The starting design was a nanobody directed at a malectin-like domain-containing protein from Brassicaceae. All structures and outcomes here are predictions, unchecked by experiment.

Target: MAVSPLIKFFCLINAKTAMIPTNASQTLNLDWILNNITAQSYIYMHFAEIQNLEANQIREFNITYNGGLLWYDFFRPSKLSTTIIYNPRAVSSPDGKFNFTFTVTGNSSLPPLINGLEIYSLGFFTA

Starting nanobody: QVQLQESGGGLVQAGGSLRLSCAASGNTDSIYQLGWYRQAPGKEREFVAAITRRGITIYADSVKGRFTISRDNAKNTVYLQMNSLKPEDTAVYYCASEGLIYWGQGTQVTVSS

Computed backbone of the complex, before any changes:
């Protein structure tokens, strides 16, 4: 039985490329809106390190959503191995709006990145 | 099946303090984070603060230094200590679980000048 995504958001970035902040703030933001404000979603975030890190370089960031709820903390992408971070329990938003913020930790010498994004509505998982 | 109950709202003069509580009941073992949102009349609901089961805290810039979130794991209760209150803090304050699936009914905070 196949499950198709209701909405598929691609920042389609293969394992050798990534979305990185355009400024020195070292913060990455992703925003989207679902038409069905009662929809419950599963969000799959794909991460891979895209460069060879020097011994003094660390890429580490926290992921928060909708103003500050914690999604994942102290994450470091692996070189040449994709990590998928997803919510184990459904998420929703009262106004259908989602905002994810990727903020470097105090340990990080490199900005955040994300290589891919997939969004599935809960209703397609049950039908 | 989680129920969230806010309490501690009321009327207070600017510069004053209030402490909000959010008591969680039901299947609380599945809750790893609780947060506070607020909504003033005619405005969108906005994030205030959150705390994880491990005690990691996150604050909106507008409340940093004035509000403190804490939790009592034994009582499944989260507290929001609000100091140096301003009229701009007037809103209905809602407790929400991670994923924004479970919400309380809200508690009114009114800060008079």
């Amino acid at each position: 039985m196949a499950v198709s995504p209701l909405i598929k958001f691609f920042c389609l970035i293969n394992a050798k490329t990534a979305m990185i902040p355009t400024n020195a703030s070292q913060t990455l933001n992703l925003d989207w809106i679902l038409n069905n404000i009662t929809a419950q979603s599963y969000i799959y975030m794909h991460f891979a390190e895209i460069q060879n890190l020097e011994a003094n370089q660390i890429r580490e960031f926290n992921i928060t959503y909708n103003g500050g709820l914690l999604w994942y903390d102290f994450f470091r992408p692996s070189k040449l191995s994709t990590t998928i971070i997803y919510n184990p329990r459904a998420v929703s938003s009262p106004d259908g709006k989602f905002n994810f913020t990727f903020t470097v930790t105090g340990n990080s010498s490199l900005p955040p990145l994300i290589n891919g994004l997939e969004i599935y509505s809960l209703g397609f998982f049950t039908a | 099946q989680v129920q969230l109950q806010e309490s501690g709202g009321g009327l207070v003069q600017a510069g004053g303090s209030l402490r909000l509580s959010c008591a969680a009941s039901g299947n609380t073992d599945s809750i790893y984070q609780l947060g506070w949102y607020r909504q003033a009349p005619g405005k969108e609901r906005e994030f205030v603060a959150a705390i994880t089961r491990r005690g990691i805290t996150i604050y909106a810039d507008s409340v940093k230094g004035r509000f403190t979130i804490s939790r009592d794991n034994a009582k499944n209760t989260v507290y929001l200590q609000m100091n140096s209150l301003k009229p701009e803090d007037t809103a209905v304050y809602y407790c929400a679980s991670e994923g924004l699936i479970y919400w309380g009914q809200g508690t009114q905070v009114t800060v008079s000048s």

Residues are numbered sequentially along each chain, not by an antibody scheme. The binder's Gln33, Tyr37, Phe47, Thr52 and Ile58 gathered around the target's Asn66 to Leu70 stretch, while CDR3 lay against target Tyr65 and the loop from Arg89 to Ser92. Binder Glu44, Arg54 and Glu98 formed salt bridges with target Lys97, Asp73 and Arg89, respectively. This design was the first running best.

## Step 1: positions 98 and 100

With glutamate 98 to leucine and leucine 100 to valine in place, the binder was predicted to fall far below the running best. In CDR3, Glu98 had paired with target Arg89, and Leu100 had rested on target Asn66 and Leu69. No reliable pose emerged, and either the lost charge or valine's shorter reach could have been responsible.

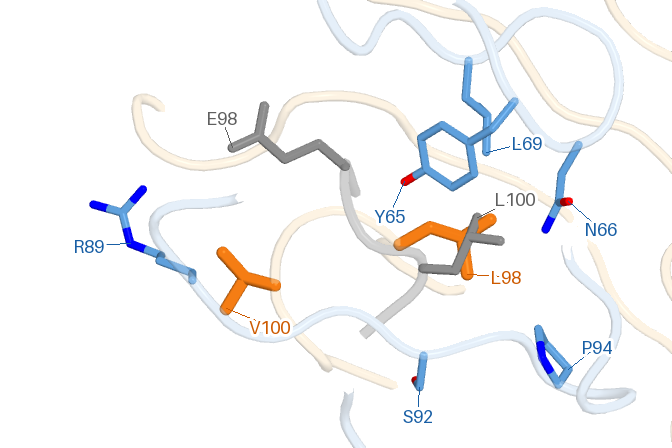
Glutamate 98 to leucine and leucine 100 to valine near target Leu69 and Arg89, with old side chains gray, new ones orange and target residues blue. Only one of the repeated predictions is pictured each time, with dashes for its possible hydrogen bonds; the text follows the consensus of the predictions, so the two can differ.

## Step 2: position 99

Changing glycine 99 to tyrosine brought a large predicted loss of binding. Tyr99 kept glycine's backbone hydrogen bond to target Tyr65 and added packing against target Trp71, Asn87, Pro88 and Val91. However, binder residues 99 and 100 both lost their hydrogen bonds to target Ser92, suggesting that the ring fitted at the expense of CDR3's anchoring.

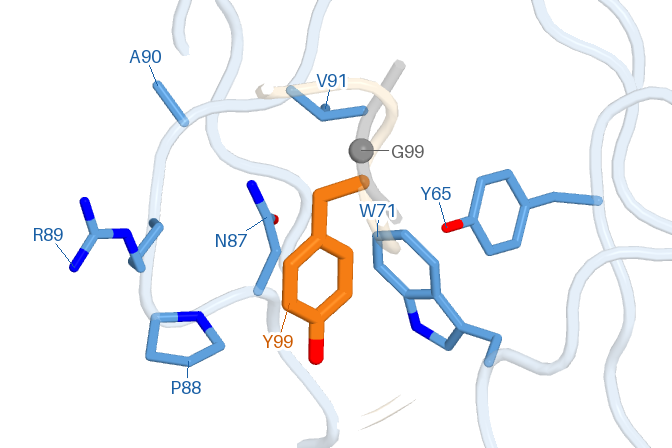
Glycine 99 to tyrosine among target Tyr65, Trp71, Pro88 and Val91.

## Step 3: positions 58 and 100

For isoleucine 58 to lysine with leucine 100 to phenylalanine, predicted binding was far lower. Ile58, in CDR2, had lain against target Gly68 and Leu70. A charge there, or a rigid ring against target Leu69, may have fitted poorly, but the placement was too uncertain to tell.

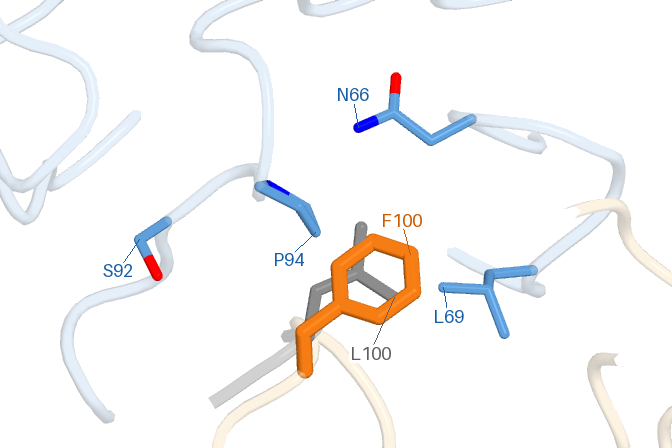
Leucine 100 to phenylalanine beside target Asn66 and Leu69.

## Step 4: position 56

Isoleucine 56 to arginine gave much weaker computed binding. This CDR2 isoleucine had only grazed target Leu70 and Asp73. Arginine can pair with aspartate, but the variant had no dependable pose, and the old contacts did not explain the loss.

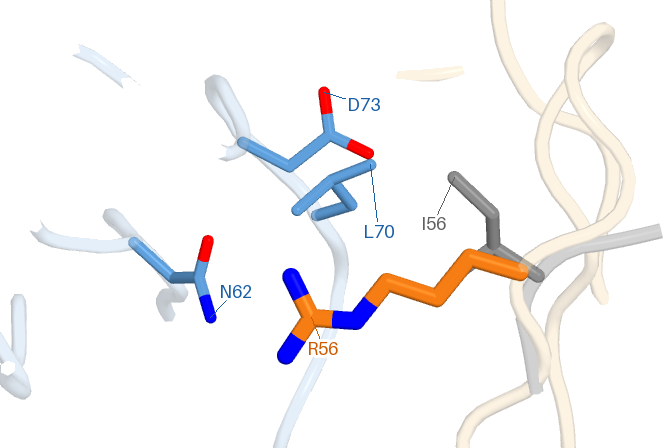
Isoleucine 56 to arginine near target Leu70 and Asp73.

## Step 5: positions 52 and 100

Threonine 52 to leucine with leucine 100 to histidine was flagged for a large predicted affinity loss. The original residues had packed against target Leu70 and Leu69, respectively. Extra bulk in CDR2 or a polar ring in CDR3 might have disturbed that fit, though no trustworthy pose was available to show it.

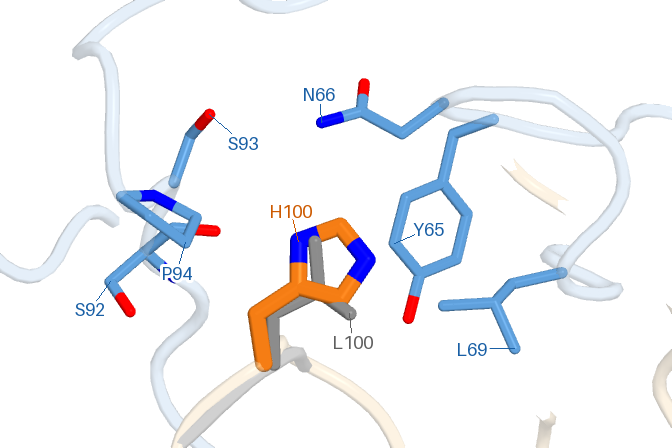
Leucine 100 to histidine, overlaid on the earlier pose, near target Asn66, Leu69 and Ser92.

## Step 6: position 58

With isoleucine 58 to asparagine in place, the binder was predicted to outperform the running best. Packing on target Gly68 and Leu70 gave way to a hydrogen bond with the Gly68 backbone. Glycine leaves its backbone accessible, which plausibly suited a short amide. This mutation was carried forward.

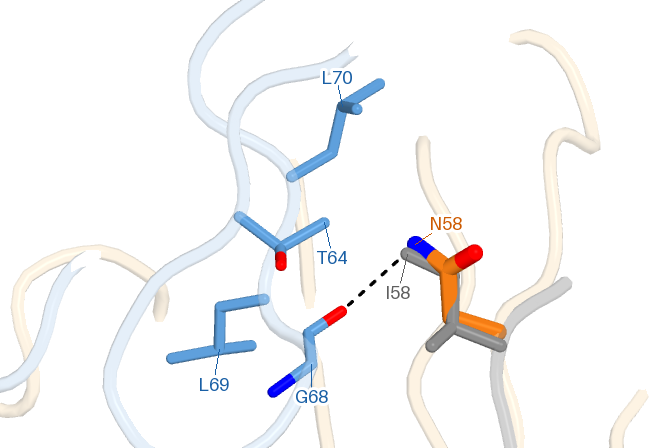
Isoleucine 58 to asparagine beside target Gly68 and Leu70.

## Step 7: positions 98 and 99

Taking on glutamate 98 to threonine and glycine 99 to leucine cost the binder much of its predicted binding. In the new running best, Glu98 only brushed target Tyr65, whereas Gly99 hydrogen-bonded to target Tyr65 and Ser92. The variant could not be placed reliably, and neither mutation could be singled out.

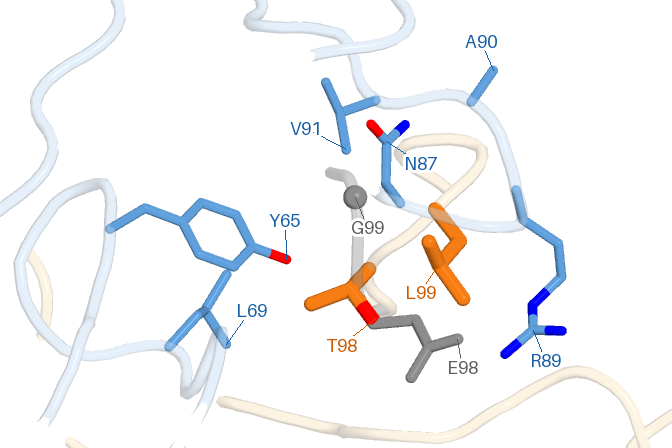
Glutamate 98 to threonine and glycine 99 to leucine, overlaid on the earlier pose, near target Tyr65, Arg89 and Val91.

## Step 8: positions 99 and 100

For glycine 99 to glutamate with leucine 100 to proline, modelled binding was far lower, with no settled pose. Both original residues had bonded to target Ser92 through their backbones. Proline lacks a backbone NH and restricts loop shape, while glutamate may have brought charge into largely nonpolar surroundings.

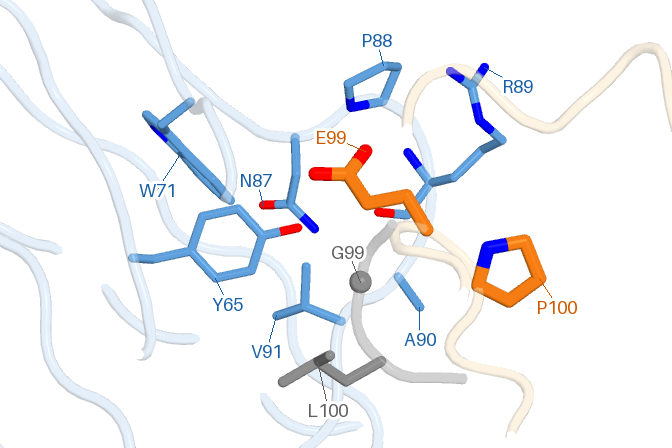
Glycine 99 to glutamate and leucine 100 to proline, overlaid on the earlier pose, near target Tyr65, Trp71 and Val91.

## Step 9: position 101

Isoleucine 101 to leucine left computed binding about the same and was not kept. Ile101, in CDR3, had touched target Gln40, Ala90, Val91 and Ser92, while leucine retained only Gln40. The surrendered packing apparently contributed little.

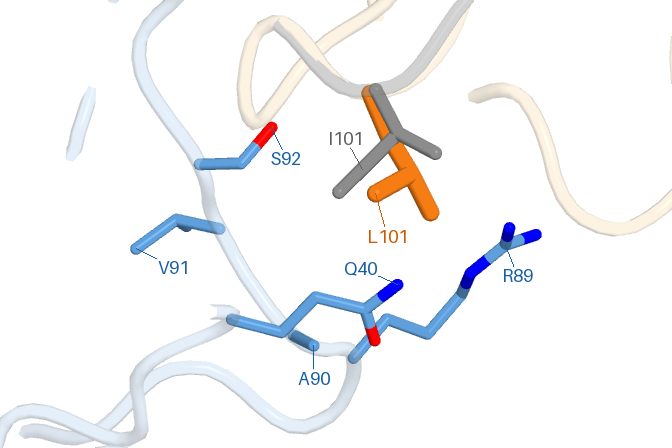
Isoleucine 101 to leucine near target Gln40, Ala90, Val91 and Ser92.

## Step 10: position 50

Alanine 50 to arginine was flagged for a steep drop in predicted affinity. Ala50, in CDR2, had just reached target Gly68 and Leu69. No credible pose was found, perhaps because this central spot had no room for a long, charged side chain.

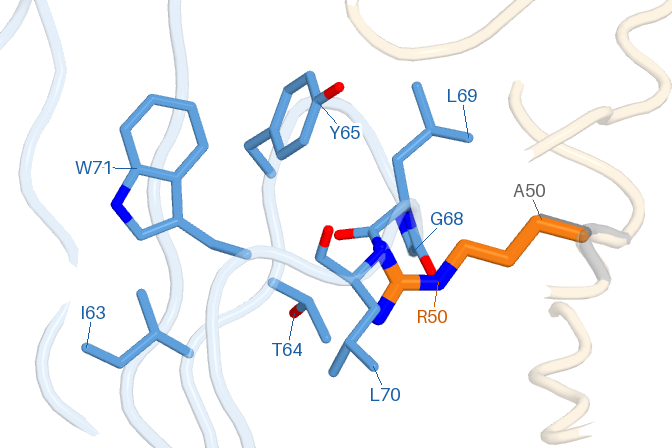
Alanine 50 to arginine, overlaid on the earlier pose, near target Gly68, Leu69 and Leu70.

## Step 11: position 32

With tyrosine 32 to isoleucine in place, the binder was predicted to underperform the running best badly, and its placement became uncertain. Tyr32, in CDR1, had only skimmed target Arg89, too little to explain the loss. The ring may have supported the binder's own loops.

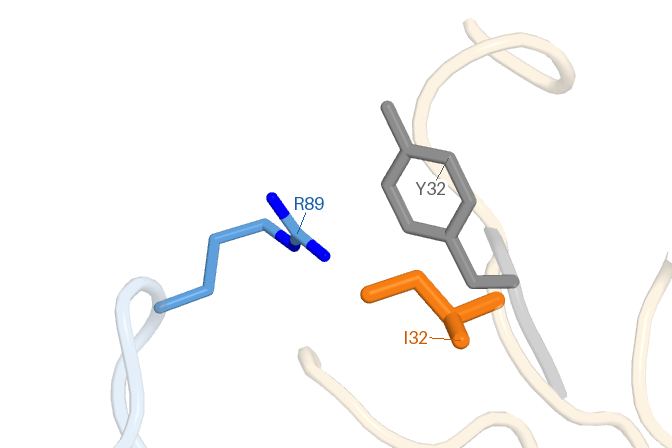
Tyrosine 32 to isoleucine, overlaid on the earlier pose, near target Arg89.

## Step 12: positions 58 and 100

Asparagine 58 to glutamine together with leucine 100 to tyrosine produced a large predicted loss of binding. The longer amide may have overshot the target's Gly68 backbone, or tyrosine may have crowded target Asn66 and Leu69, where leucine had fitted. Without a reliable pose, both remained conjectures.

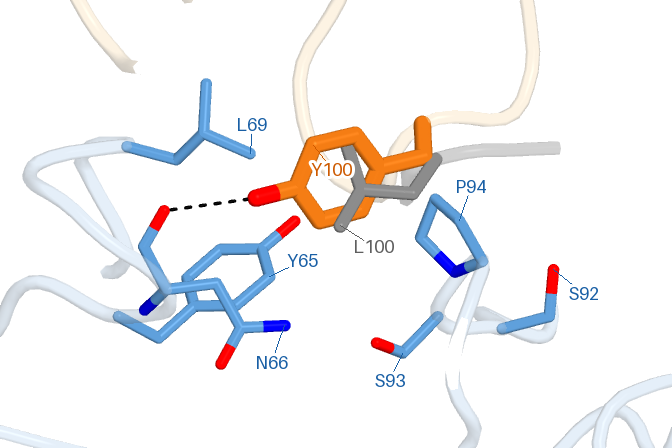
Leucine 100 to tyrosine near target Asn66, Leu69 and Ser92.

## Step 13: positions 30 and 99

For serine 30 to aspartate with glycine 99 to phenylalanine, predicted binding was much lower. Ser30, in CDR1, had been at the fringe of target Arg89, and Gly99 had bonded to target Tyr65 and Ser92. No dependable pose showed whether the aspartate reached the arginine or the ring found room.

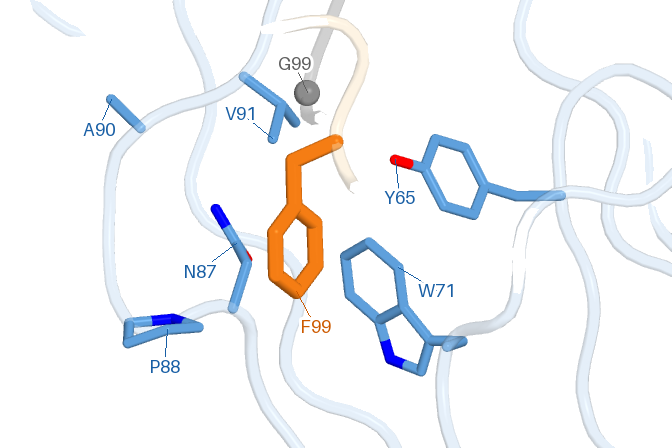
Glycine 99 to phenylalanine among target Tyr65, Trp71, Pro88 and Val91.

## Step 14: positions 32 and 100

Tyrosine 32 to lysine with leucine 100 to lysine gave far weaker computed binding and no convincing pose. Positive charge replaced a ring near target Arg89 and a hydrophobic side chain on target Leu69. Either could have been unfavorable, and position 32 had already proved sensitive by itself.

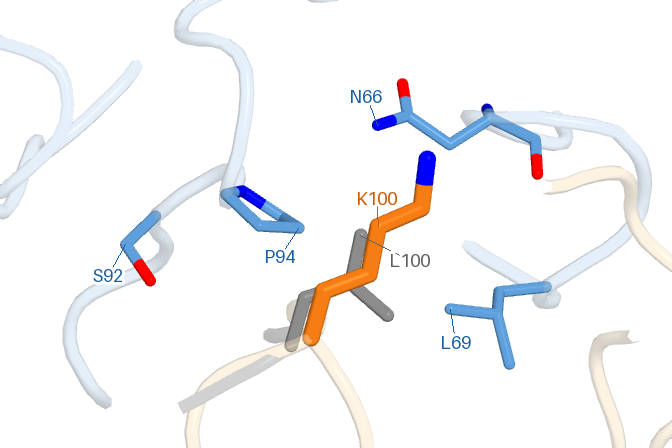
Leucine 100 to lysine, overlaid on the earlier pose, near target Asn66 and Leu69.

## Step 15: positions 56 and 99

Isoleucine 56 to arginine with glycine 99 to tyrosine was flagged for a predicted affinity gain, and both were carried forward. Arg56 exchanged isoleucine's packing on target Leu70 for a salt bridge with target Asp73. Tyr99 packed against target Trp71, Asn87, Pro88 and Val91, this time keeping the backbone bonds to both target Tyr65 and Ser92. Nearby, binder Leu100 lost its bond to target Ser92 but touched Ser93, and binder Ile101 shifted toward target Arg89.

Each mutation had fared very poorly alone in the starting design. Their pairing, the presence of binder Asn58, or both may have made the difference, so neither could take the credit.

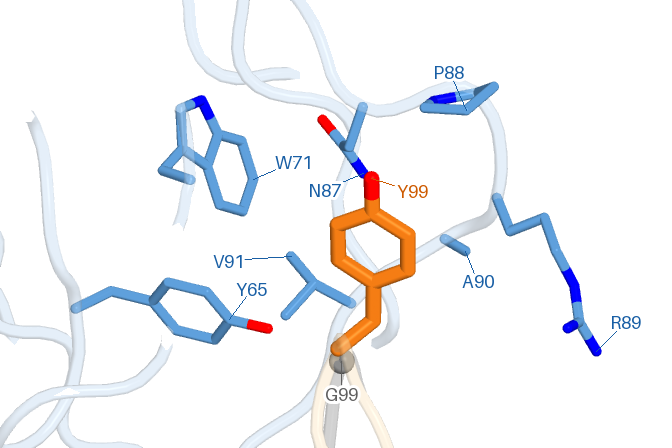
Glycine 99 to tyrosine among target Tyr65, Trp71, Asn87, Pro88 and Val91.

## Step 16: positions 98 and 101

With glutamate 98 to aspartate and isoleucine 101 to asparagine in place, the binder was predicted to roughly match the running best. Asp98 formed a salt bridge with target Arg89, which glutamate had only brushed, and Asn101 traded packing on that arginine for a hydrogen bond to the target's Ala90 backbone. Binder Leu100 regained its bond to target Ser92. The new bonds may merely have offset lost packing and displaced water, and the pair was not kept.

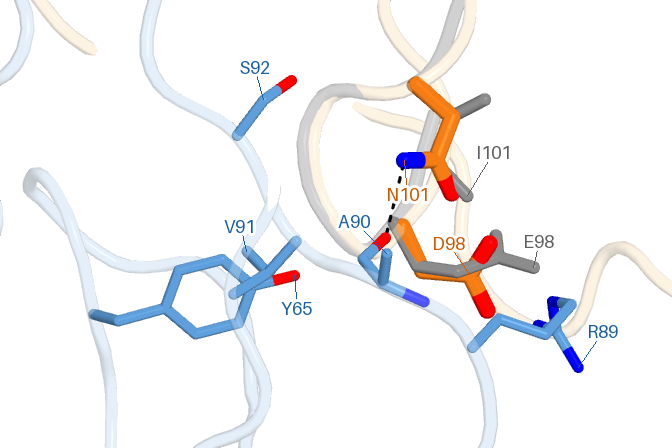
Glutamate 98 to aspartate and isoleucine 101 to asparagine near target Arg89 and Ala90.

## What the predictions favor

The best design overall came from step 15 and carried Arg56, Asn58 and Tyr99. It was predicted to bind far better than the start, with a confidently modelled interface.

Final nanobody: QVQLQESGGGLVQAGGSLRLSCAASGNTDSIYQLGWYRQAPGKEREFVAAITRRGRTNYADSVKGRFTISRDNAKNTVYLQMNSLKPEDTAVYYCASEYLIYWGQGTQVTVSS

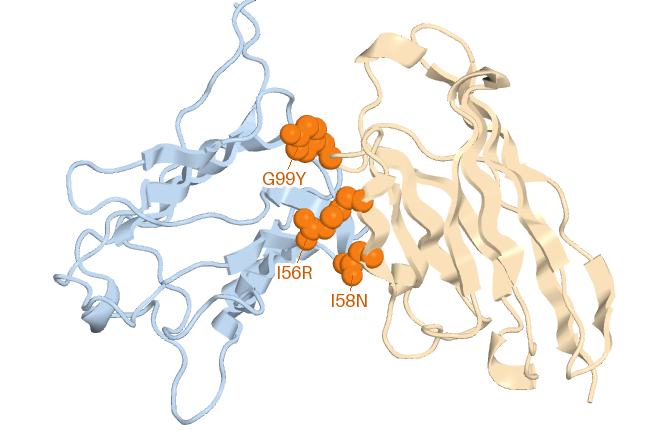
The final complex, with the target pale blue, the binder pale orange and side chains differing from the start as orange spheres.

The predictions favor covering the target's Gly67 to Leu70 stretch with binder Gln33, Tyr37, Phe47, Thr52 and Leu100, and offering the Gly68 backbone a short amide from binder position 58. With that asparagine present, they favor Arg56 and Tyr99 together: a positive charge for target Asp73, and an aromatic ring against target Trp71, Pro88 and Val91 that leaves the backbone bonds to target Tyr65 and Ser92 intact. Binder Glu44 against target Lys97 and Trp103 against target Pro94 completed the interface but were never varied.

Binder position 101 appeared tolerant. The predictions argue against arginine in place of the small Ala50, against giving up Tyr32, and against adding Arg56 or Tyr99 alone to the starting design. Leu100 is also best kept, since every variant replacing it fared far worse, although each carried a second mutation.